Side-chain swaps in an antibody Fv modelled against barstar

The starting design is an antibody Fv that takes up no reliable position on its target, barstar (barnase inhibitor). All structures and binding outcomes described here are computed, and none is measured.

Target sequence: MGIELELHSGRPRKGPSRTTLLRGSYAHGDALARALSALDRHGPGKLGWVDPYGDTMFNEQEAEVARQEVAVLVRNCSDEGQRAALLDLGVLLEACAATPGSYLWFMGD

Starting design: VH: QITLKESGPTLVKPTQTLTLTCTVSGFSVAKYRINWIRQPPGKALEWLGVINWRGLYEYNAAFMSRLTITKDNSKNQVVLTMNNMDPVDTATYYCARLINRGSLSRNDYWGQGTLVTVSS VL: DIQMTQSPSSLSASVGDRVTITCKASQDIDEDLAWYQQKPGKAPKLLIYDADSRYTGVPDRFSGSGYGTDFTFTISSLQPEDIATYFCQQSKELPYTFGQGTKLEIK

Here is the predicted structure of the unmutated complex.
């Protein structure tokens, strides 16, 4: 089970939309899925809606909220693989939040 | 075989609380979103709310003051509670599995529905 | 909330006819639209998702098209078993909203 990431310059159209793709992250999928699966009911609200078995898209406003949540998770994470995955997610969320009209696409299994 | 089945009272008096249970077989409510949707007689379907794999929820603002959705992973059940029922709440109530694939969410399996009548 | 408006509200056609139903969204929903069939006394069944993709097991006489605000559902050759109400649903944003439905009858 893994969650892979793609940053897009606009909302992806039906099917693969390579023309909007700005950056992909495919190396951290399993570690990211484990890090997010450990969230409990009282954990970060936005990241709790990332679907580990389907697709989720955050716009730039949602990405800013999630970026702040990820910063907290990174500070408290002791697993090196999971911390690397959270740092990678944080970079993409920051890029999305700074790019009007962009989306960060979470691709679950 | 995937099934969802709504159970609970079919007659409720005004002001009473409705509790409906969606019992699921063939998949785990710990891995999917479950919608509650209703259909008043002769009218359009209305989305009530959703609960996800973690127990987080979203409610339709029109109902949120009196709506609660909970789940029990061990029984594979999702429960709808709606307070202060009124005759306008008479409808067939459905639970449905919501899935994502590609860019869209869709309700691929629905329960048979249960008609709830609210009258004196 | 995104309002979904279907037309017509009812339609009567003969076996073999081409039937067209439209759905209009009050704002841009990209391709985030599904079509359902509901027979009397039964739960809805998913026919079309992503505006134009047939769900598993759906006959190829059913099709959909559209993007943005204007969507079309077509039955290319009407069959007797197609008597039902058909409705669209947007899934672009919460609350998910449904068209009011089109009741299809056979002459």
């Amino acid at each position: 089970m893994g969650i892979e990431l793609e940053l897009h310059s606009g909302r992806p159209r039906k099917g693969p939309s390579r023309t909007t793709l700005l950056r992909g992250s495919y190396a951290h999928g399993d570690a990211l899925a484990r890090a997010l699966s450990a969230l409990d009911r009282h954990g970060p609200g936005k990241l709790g809606w990332v679907d580990p078995y389907g697709d989720t898209m955050f716009n730039e406003q949602e990405a800013e909220v999630a970026r702040q949540e990820v910063a907290v998770l990174v500070r408290n994470c002791s697993d090196e693989g999971q911390r690397a995955a959270l740092l990678d997610l944080g970079v993409l969320l920051e890029a999305c939040a700074a790019t009007p009209g962009s989306y960060l696409w979470f691709m679950g299994d | 075989q995937i099934t969802l089945k709504e159970s609970g009272p079919t007659l409720v008096k005004p002001t009473q609380t409705l509790t409906l249970t969606c019992t699921v077989s063939g998949f785990s409510v710990a891995k999917y979103r479950i919608n509650w949707i209703r259909q008043p007689p002769g009218k359009a379907l209305e989305w009530l709310g959703v609960i996800n794999w973690r127990g987080l929820y979203e409610y339709n603002a029109a109902f949120m003051s009196r709506l609660t959705i909970t789940k029990d992973n061990s029984k594979n059940q999702v429960v709808l509670t709606m307070n202060n029922m009124d005759p306008v709440d008479t409808a067939t109530y459905y639970c449905a599995r919501l899935i994502n694939r590609g860019s869209l969410s869709r309700n691929d399996y629905w329960g048979q529905g249960t008609l709830v009548t609210v009258s004196s | 909330d995104i309002q979904m408006t279907q037309s017509p509200s009812s339609l009567s056609a003969s076996v073999g006819d081409r039937v067209t139903i439209t759905c209009k969204a009050s704002q841009d929903i990209d391709e985030d639209l599904a079509w359902y069939q509901q027979k009397p006394g039964k739960a809805p069944k998913l026919l079309i998702y992503d505006a134009d993709s047939r769900y598993t097991g759906v006959p190829d006489r059913f099709s959909g098209s559209g993007y943005g605000t204007d969507f079309t559902f077509t039955i290319s050759s009407l069959q007797p078993e197609d008597i039902a109400t058909y409705f669209c649903q947007q899934s672009k944003e919460l609350p998910y909203t449904f068209g009011q439905g089109t009741k299809l009858e056979i002459k």

Binder residues are marked HC (heavy chain) or LC (light chain), and unmarked residues belong to the target. Numbering is sequential along each chain. Every mutant is made from the baseline, the best design so far.

The first mutant, HC Glu58Lys + LC Asp50Glu, alters CDR-H2 and CDR-L2, where the old residues have no assignable contacts. Its binding outlook is likely positive, and it becomes the baseline. HC Lys58 rests against Trp49, and the LC Glu50 backbone hydrogen-bonds to Lys14. Lysine's long aliphatic stem may suit the indole ring, although either swap could be responsible.

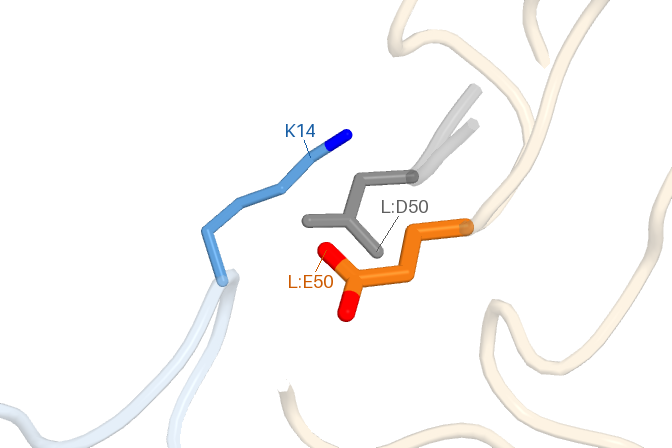
LC Asp50Glu beside Lys14, with the old side chain gray, the new one orange and the target blue. Here and below, any dashes link polar atoms that lie close in one sampled model; the text counts only contacts that most of the models share.

HC Lys58Glu + HC Arg101Met replaces that lysine on Trp49 and a CDR-H3 arginine that grazes Tyr53, Gly54, Asp55 and Gly108. We would expect binding far weaker than the baseline's. No dependable pose remains. Both swaps remove positive charge, which may be costly near an aromatic ring and an aspartate.

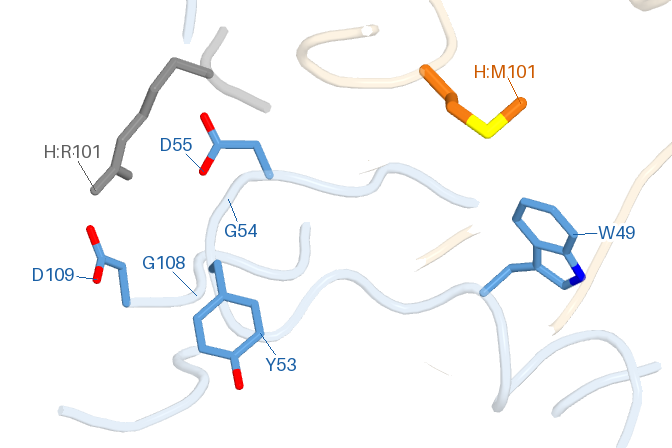
HC Arg101Met laid onto the earlier pose, near Tyr53, Gly54, Asp55 and Gly108.

HC Lys31Leu + LC Glu50Asp changes a CDR-H1 lysine lying against Tyr53 and the glutamate whose backbone bonds to Lys14. Predicted binding is sharply down against the baseline. The Fv has no settled placement, perhaps because leucine cannot offer the tyrosine ring a cation, though the shorter LC acid may also matter.

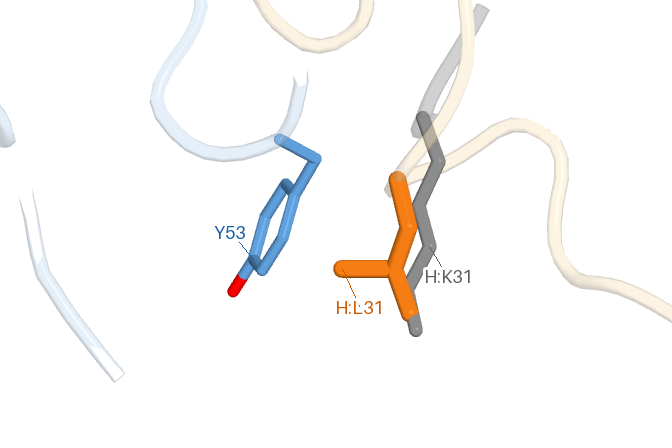
HC Lys31Leu next to Tyr53.

HC Lys31Glu + HC Leu56Met changes the same neighbor of Tyr53 and a CDR-H2 leucine contacting Arg41, Gly48 and Trp49. With these applied, binding is expected to be greatly reduced. The pose becomes uncertain, and the charge reversal is a likelier cause than the exchange of similar hydrophobic residues.

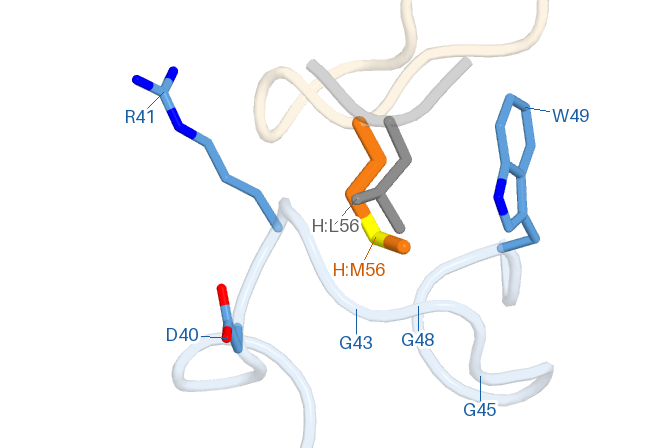
HC Leu56Met near Arg41, Gly48 and Trp49.

HC Arg33Gln + HC Leu56Met pairs that leucine swap with replacement of an arginine brushing Trp49 and Asp51. The binding outlook is likely positive, and both swaps are kept. HC Met56 retains the leucine's contacts and adds Gly45, HC Gln33 skims Trp49, and HC Arg54 stops packing against Leu39. Since methionine is acceptable here, HC Lys31Glu probably caused the previous loss.

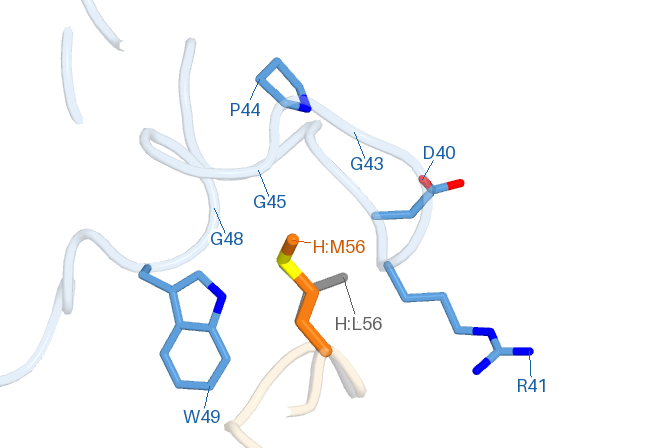
HC Leu56Met among Arg41, Gly45, Gly48 and Trp49.

In HC Arg54Lys + LC Ser53Arg, the outgoing arginine hydrogen-bonds to the backbones of Leu36, Leu39 and Gly48, and the serine bonds to Lys14. We would expect much weaker binding than the baseline's. HC Lys54 makes only glancing contacts, while LC Arg53 lies against Lys14 and close to Arg13. Lost hydrogen bonds and repulsion between positive charges may both contribute.

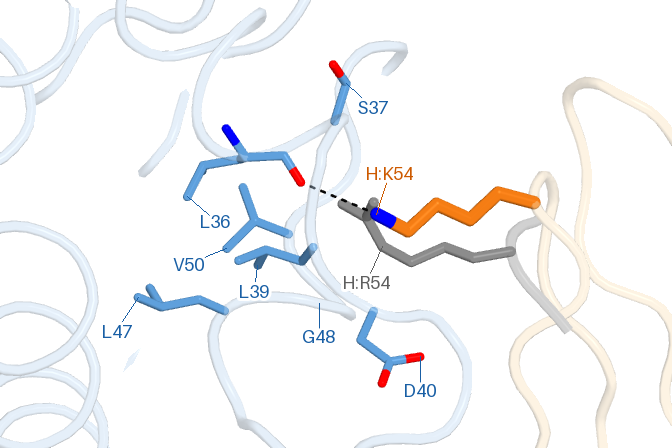
HC Arg54Lys with Leu36, Leu39 and Gly48.

HC Met56Gly + LC Asp52Thr replaces the methionine spanning Arg41, Gly45, Gly48 and Trp49, and an aspartate salt-bridged to Lys14. Modelled binding falls far below the baseline's. No reliable pose emerges, plausibly because glycine has no side chain to pack and threonine no charge to pair.

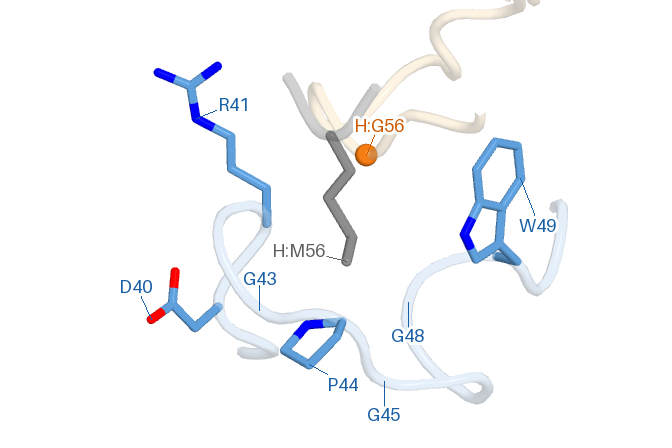
HC Met56Gly facing Arg41, Gly45, Gly48 and Trp49.

HC Lys31Trp + HC Met56Tyr puts aromatic rings in place of the lysine on Tyr53 and that same methionine. With both applied, predicted binding is greatly reduced. The placement is again unresolved, and rigid rings may fit poorly where flexible chains lay.

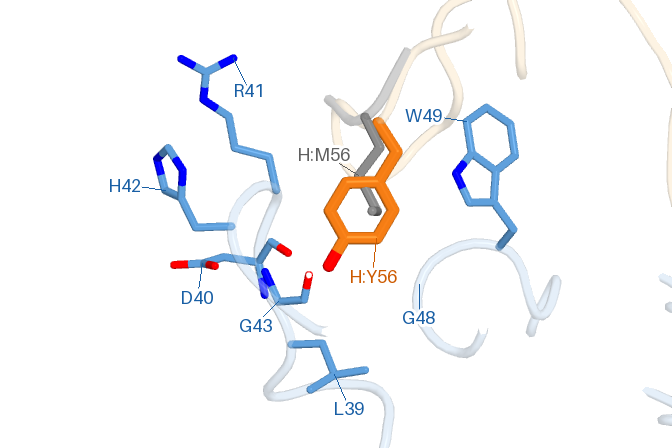
HC Met56Tyr laid onto the earlier pose, near Arg41, Gly48 and Trp49.

HC Tyr32Arg + HC Asn107Leu alters two residues with no consistent target contact. The binding outlook is likely strongly positive, and this mutant becomes the baseline. HC Arg32 only grazes Tyr53, and HC Leu107 makes no steady contact, so their own contacts explain little. Elsewhere, HC Trp53 gains packing against Tyr53, HC Asn100 gains a hydrogen bond to Asp51, and HC Lys58 no longer sits near the like-charged Lys46. The swaps may act by repositioning the loops.

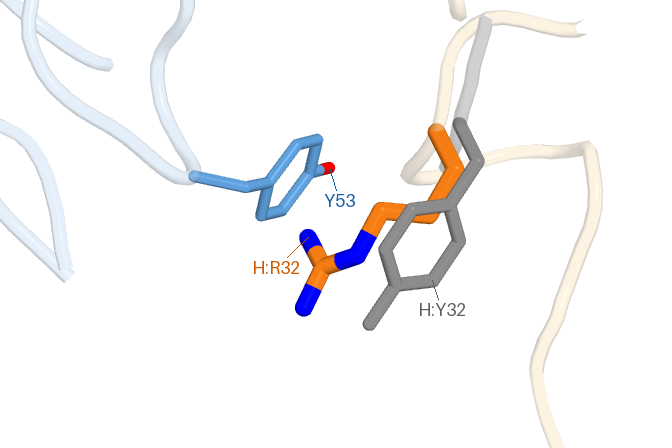
HC Tyr32Arg beside Tyr53.

HC Val50Phe + HC Trp53Leu changes a valine touching Trp49 and a tryptophan covering the stretch from Trp49 to Tyr53. We would expect binding far weaker than the baseline's. The model finds no trustworthy pose. Phenylalanine may crowd Trp49, although its effect is not isolated from the leucine's.

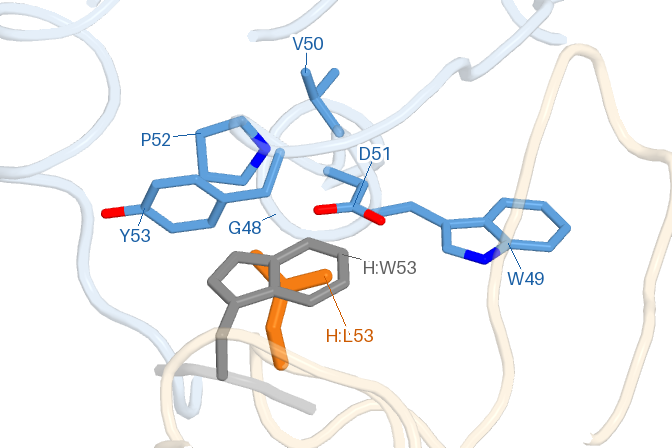
HC Trp53Leu along Trp49, Val50, Asp51, Pro52 and Tyr53.

HC Lys31Leu + HC Asn100Asp replaces the lysine on Tyr53 and an asparagine that bonds to Asp51 and, backbone to backbone, to Asp55. Computed binding is steeply down against the baseline. The Fv loses its defined position. A new carboxylate would plausibly repel both aspartates, but losing the lysine could also account for this.

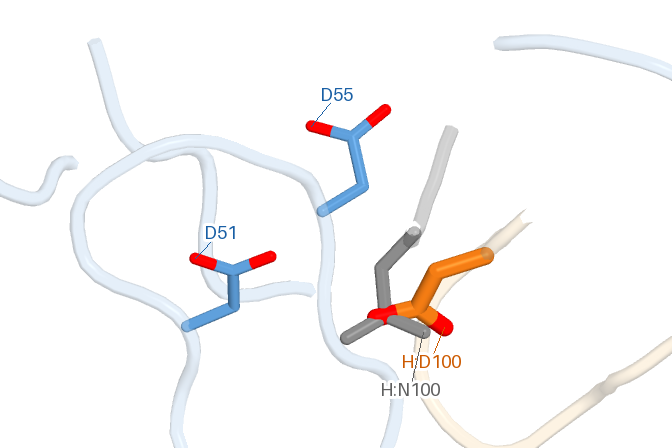
HC Asn100Asp with Asp51 and Asp55.

HC Lys31Tyr + HC Arg32Phe exchanges two basic residues that touch Tyr53, the first firmly and the second lightly. With these swaps, binding is expected to be much reduced. HC Tyr31 still meets Tyr53, HC Phe32 has no lasting contact, and HC Lys58 is again near Lys46. Packing alone thus seems insufficient, suggesting that positive charge matters in this loop.

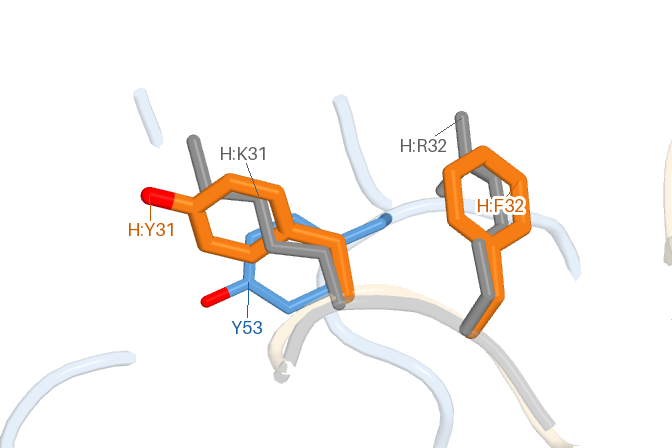
HC Lys31Tyr + HC Arg32Phe near Tyr53.

HC Leu104Gly + LC Glu31Trp changes a CDR-H3 leucine without steady contacts and a CDR-L1 glutamate that just reaches Arg11 and Arg13. The binding outlook is likely positive, and the pair is carried forward. LC Trp31 lies across Arg11, Pro12 and Arg13, and HC Gly104 brushes Arg11. HC Arg54 adds contact with Asp40, and the LC Glu50 backbone bonds to Arg13. A broad indole suits proline and arginine surfaces, and glycine may give it room.

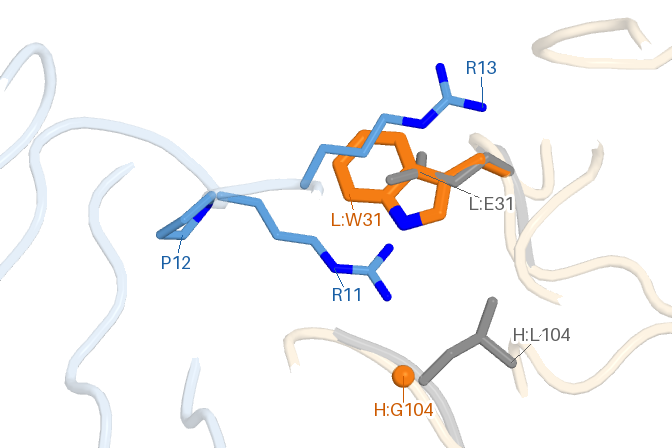
LC Glu31Trp + HC Leu104Gly beside Arg11, Pro12 and Arg13.

In HC Asn52Tyr + HC Gly55Leu, the outgoing asparagine bonds to the Gly48 backbone and rests on Trp49, while the glycine skims Arg41. We would expect far weaker binding than the baseline's. HC Tyr52 keeps Trp49 but loses the bond, and HC Leu55 still only skims Arg41. Although CDR-H3 gains bonds to the Asp55 and Gly108 backbones, HC Val50 loses its packing against Trp49, as does HC Arg54 against Leu39 and Asp40. The added bulk probably displaces CDR-H2.

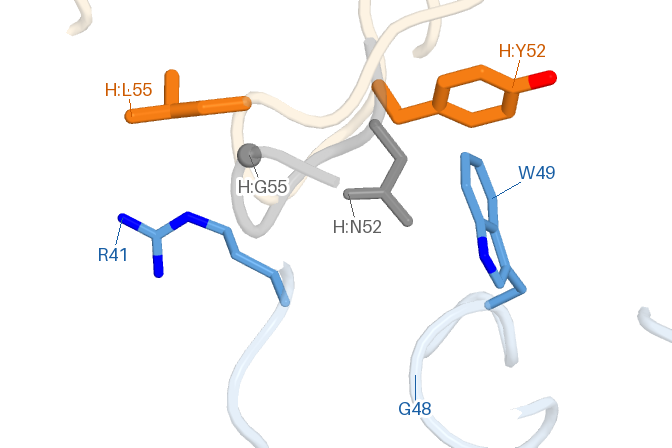
HC Asn52Tyr + HC Gly55Leu with Arg41, Gly48 and Trp49.

HC Arg54Leu + LC Ser53Glu replaces the arginine bonded to Leu36, Leu39 and Gly48 and the serine bonded to Lys14. Predicted binding is roughly flat, and the baseline stands. HC Leu54 contacts Leu39 and Gly48 without hydrogen bonds, while LC Glu53 forms a salt bridge with Lys14. A gain at one site may offset a loss at the other.

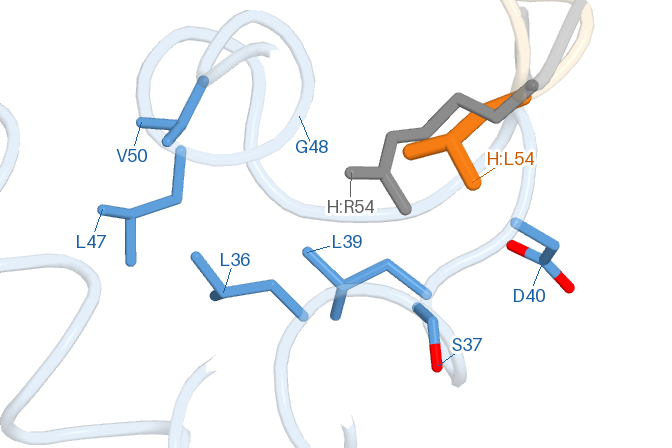
HC Arg54Leu near Leu36, Leu39, Asp40 and Gly48.

HC Arg32Lys + HC Trp53Leu changes the arginine grazing Tyr53 and the tryptophan covering Trp49 through Tyr53. With these applied, modelled binding is about maintained, so the baseline is unchanged. HC Lys32 keeps the charge and the light contact. HC Leu53 covers only Pro52 and Tyr53, but HC Gln33 now packs against Trp49, and HC Arg54 trades its bond to Leu39 for bonds to the Arg41 and Val50 backbones. These adjustments may compensate, which points to HC Val50Phe as the likelier cause of the earlier loss.

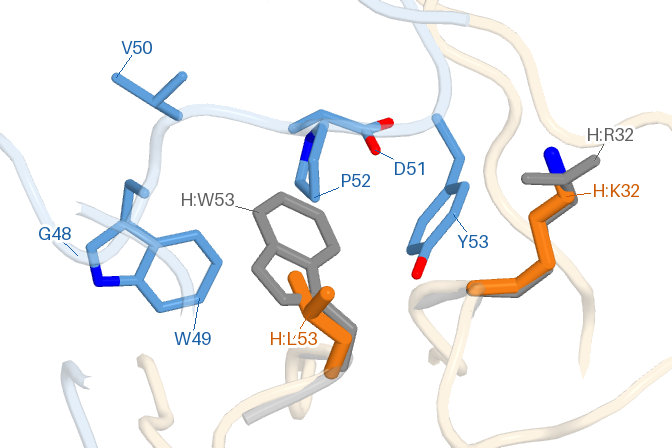
HC Trp53Leu + HC Arg32Lys with Trp49, Pro52 and Tyr53.

The best design overall carries HC Tyr32Arg + HC Arg33Gln + HC Leu56Met + HC Glu58Lys + HC Leu104Gly + HC Asn107Leu + LC Glu31Trp + LC Asp50Glu. It is predicted to bind far better than the start, with a confidently modelled interface.

Final design: VH: QITLKESGPTLVKPTQTLTLTCTVSGFSVAKRQINWIRQPPGKALEWLGVINWRGMYKYNAAFMSRLTITKDNSKNQVVLTMNNMDPVDTATYYCARLINRGSGSRLDYWGQGTLVTVSS VL: DIQMTQSPSSLSASVGDRVTITCKASQDIDWDLAWYQQKPGKAPKLLIYEADSRYTGVPDRFSGSGYGTDFTFTISSLQPEDIATYFCQQSKELPYTFGQGTKLEIK

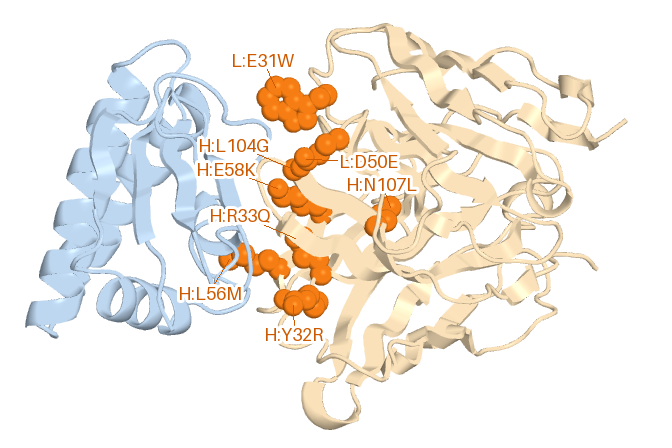
The final complex, with the target pale blue, the binder pale orange and side chains that differ from the start as orange spheres.

The predictions favor a CDR-H2 fitted closely around Gly48 and Trp49: compact HC Val50 and HC Gly55, hydrogen-bonding HC Asn52, and long, flexible HC Met56 and HC Lys58. HC Trp53 supplies broad packing and HC Arg54 bonds to the target backbone, though each can give way to leucine alongside a second swap. Near Tyr53, Asp51 and Asp55, they favor basic residues at HC 31 and 32 and a neutral amide at HC 100.

Along the basic stretch from Arg11 to Lys14, they favor aromatic packing from LC Trp31, salt bridges from LC Asp30, LC Asp32 and LC Asp52, and hydrogen bonds from HC Ser103 and LC Ser53. Because the swaps come in pairs, individual preferences remain inferences. The choices to avoid appear to be added positive charge beside Arg13, acids at HC 31, 58 or 100, bulk at HC 50, 52 or 55, and either glycine or a ring at HC 56.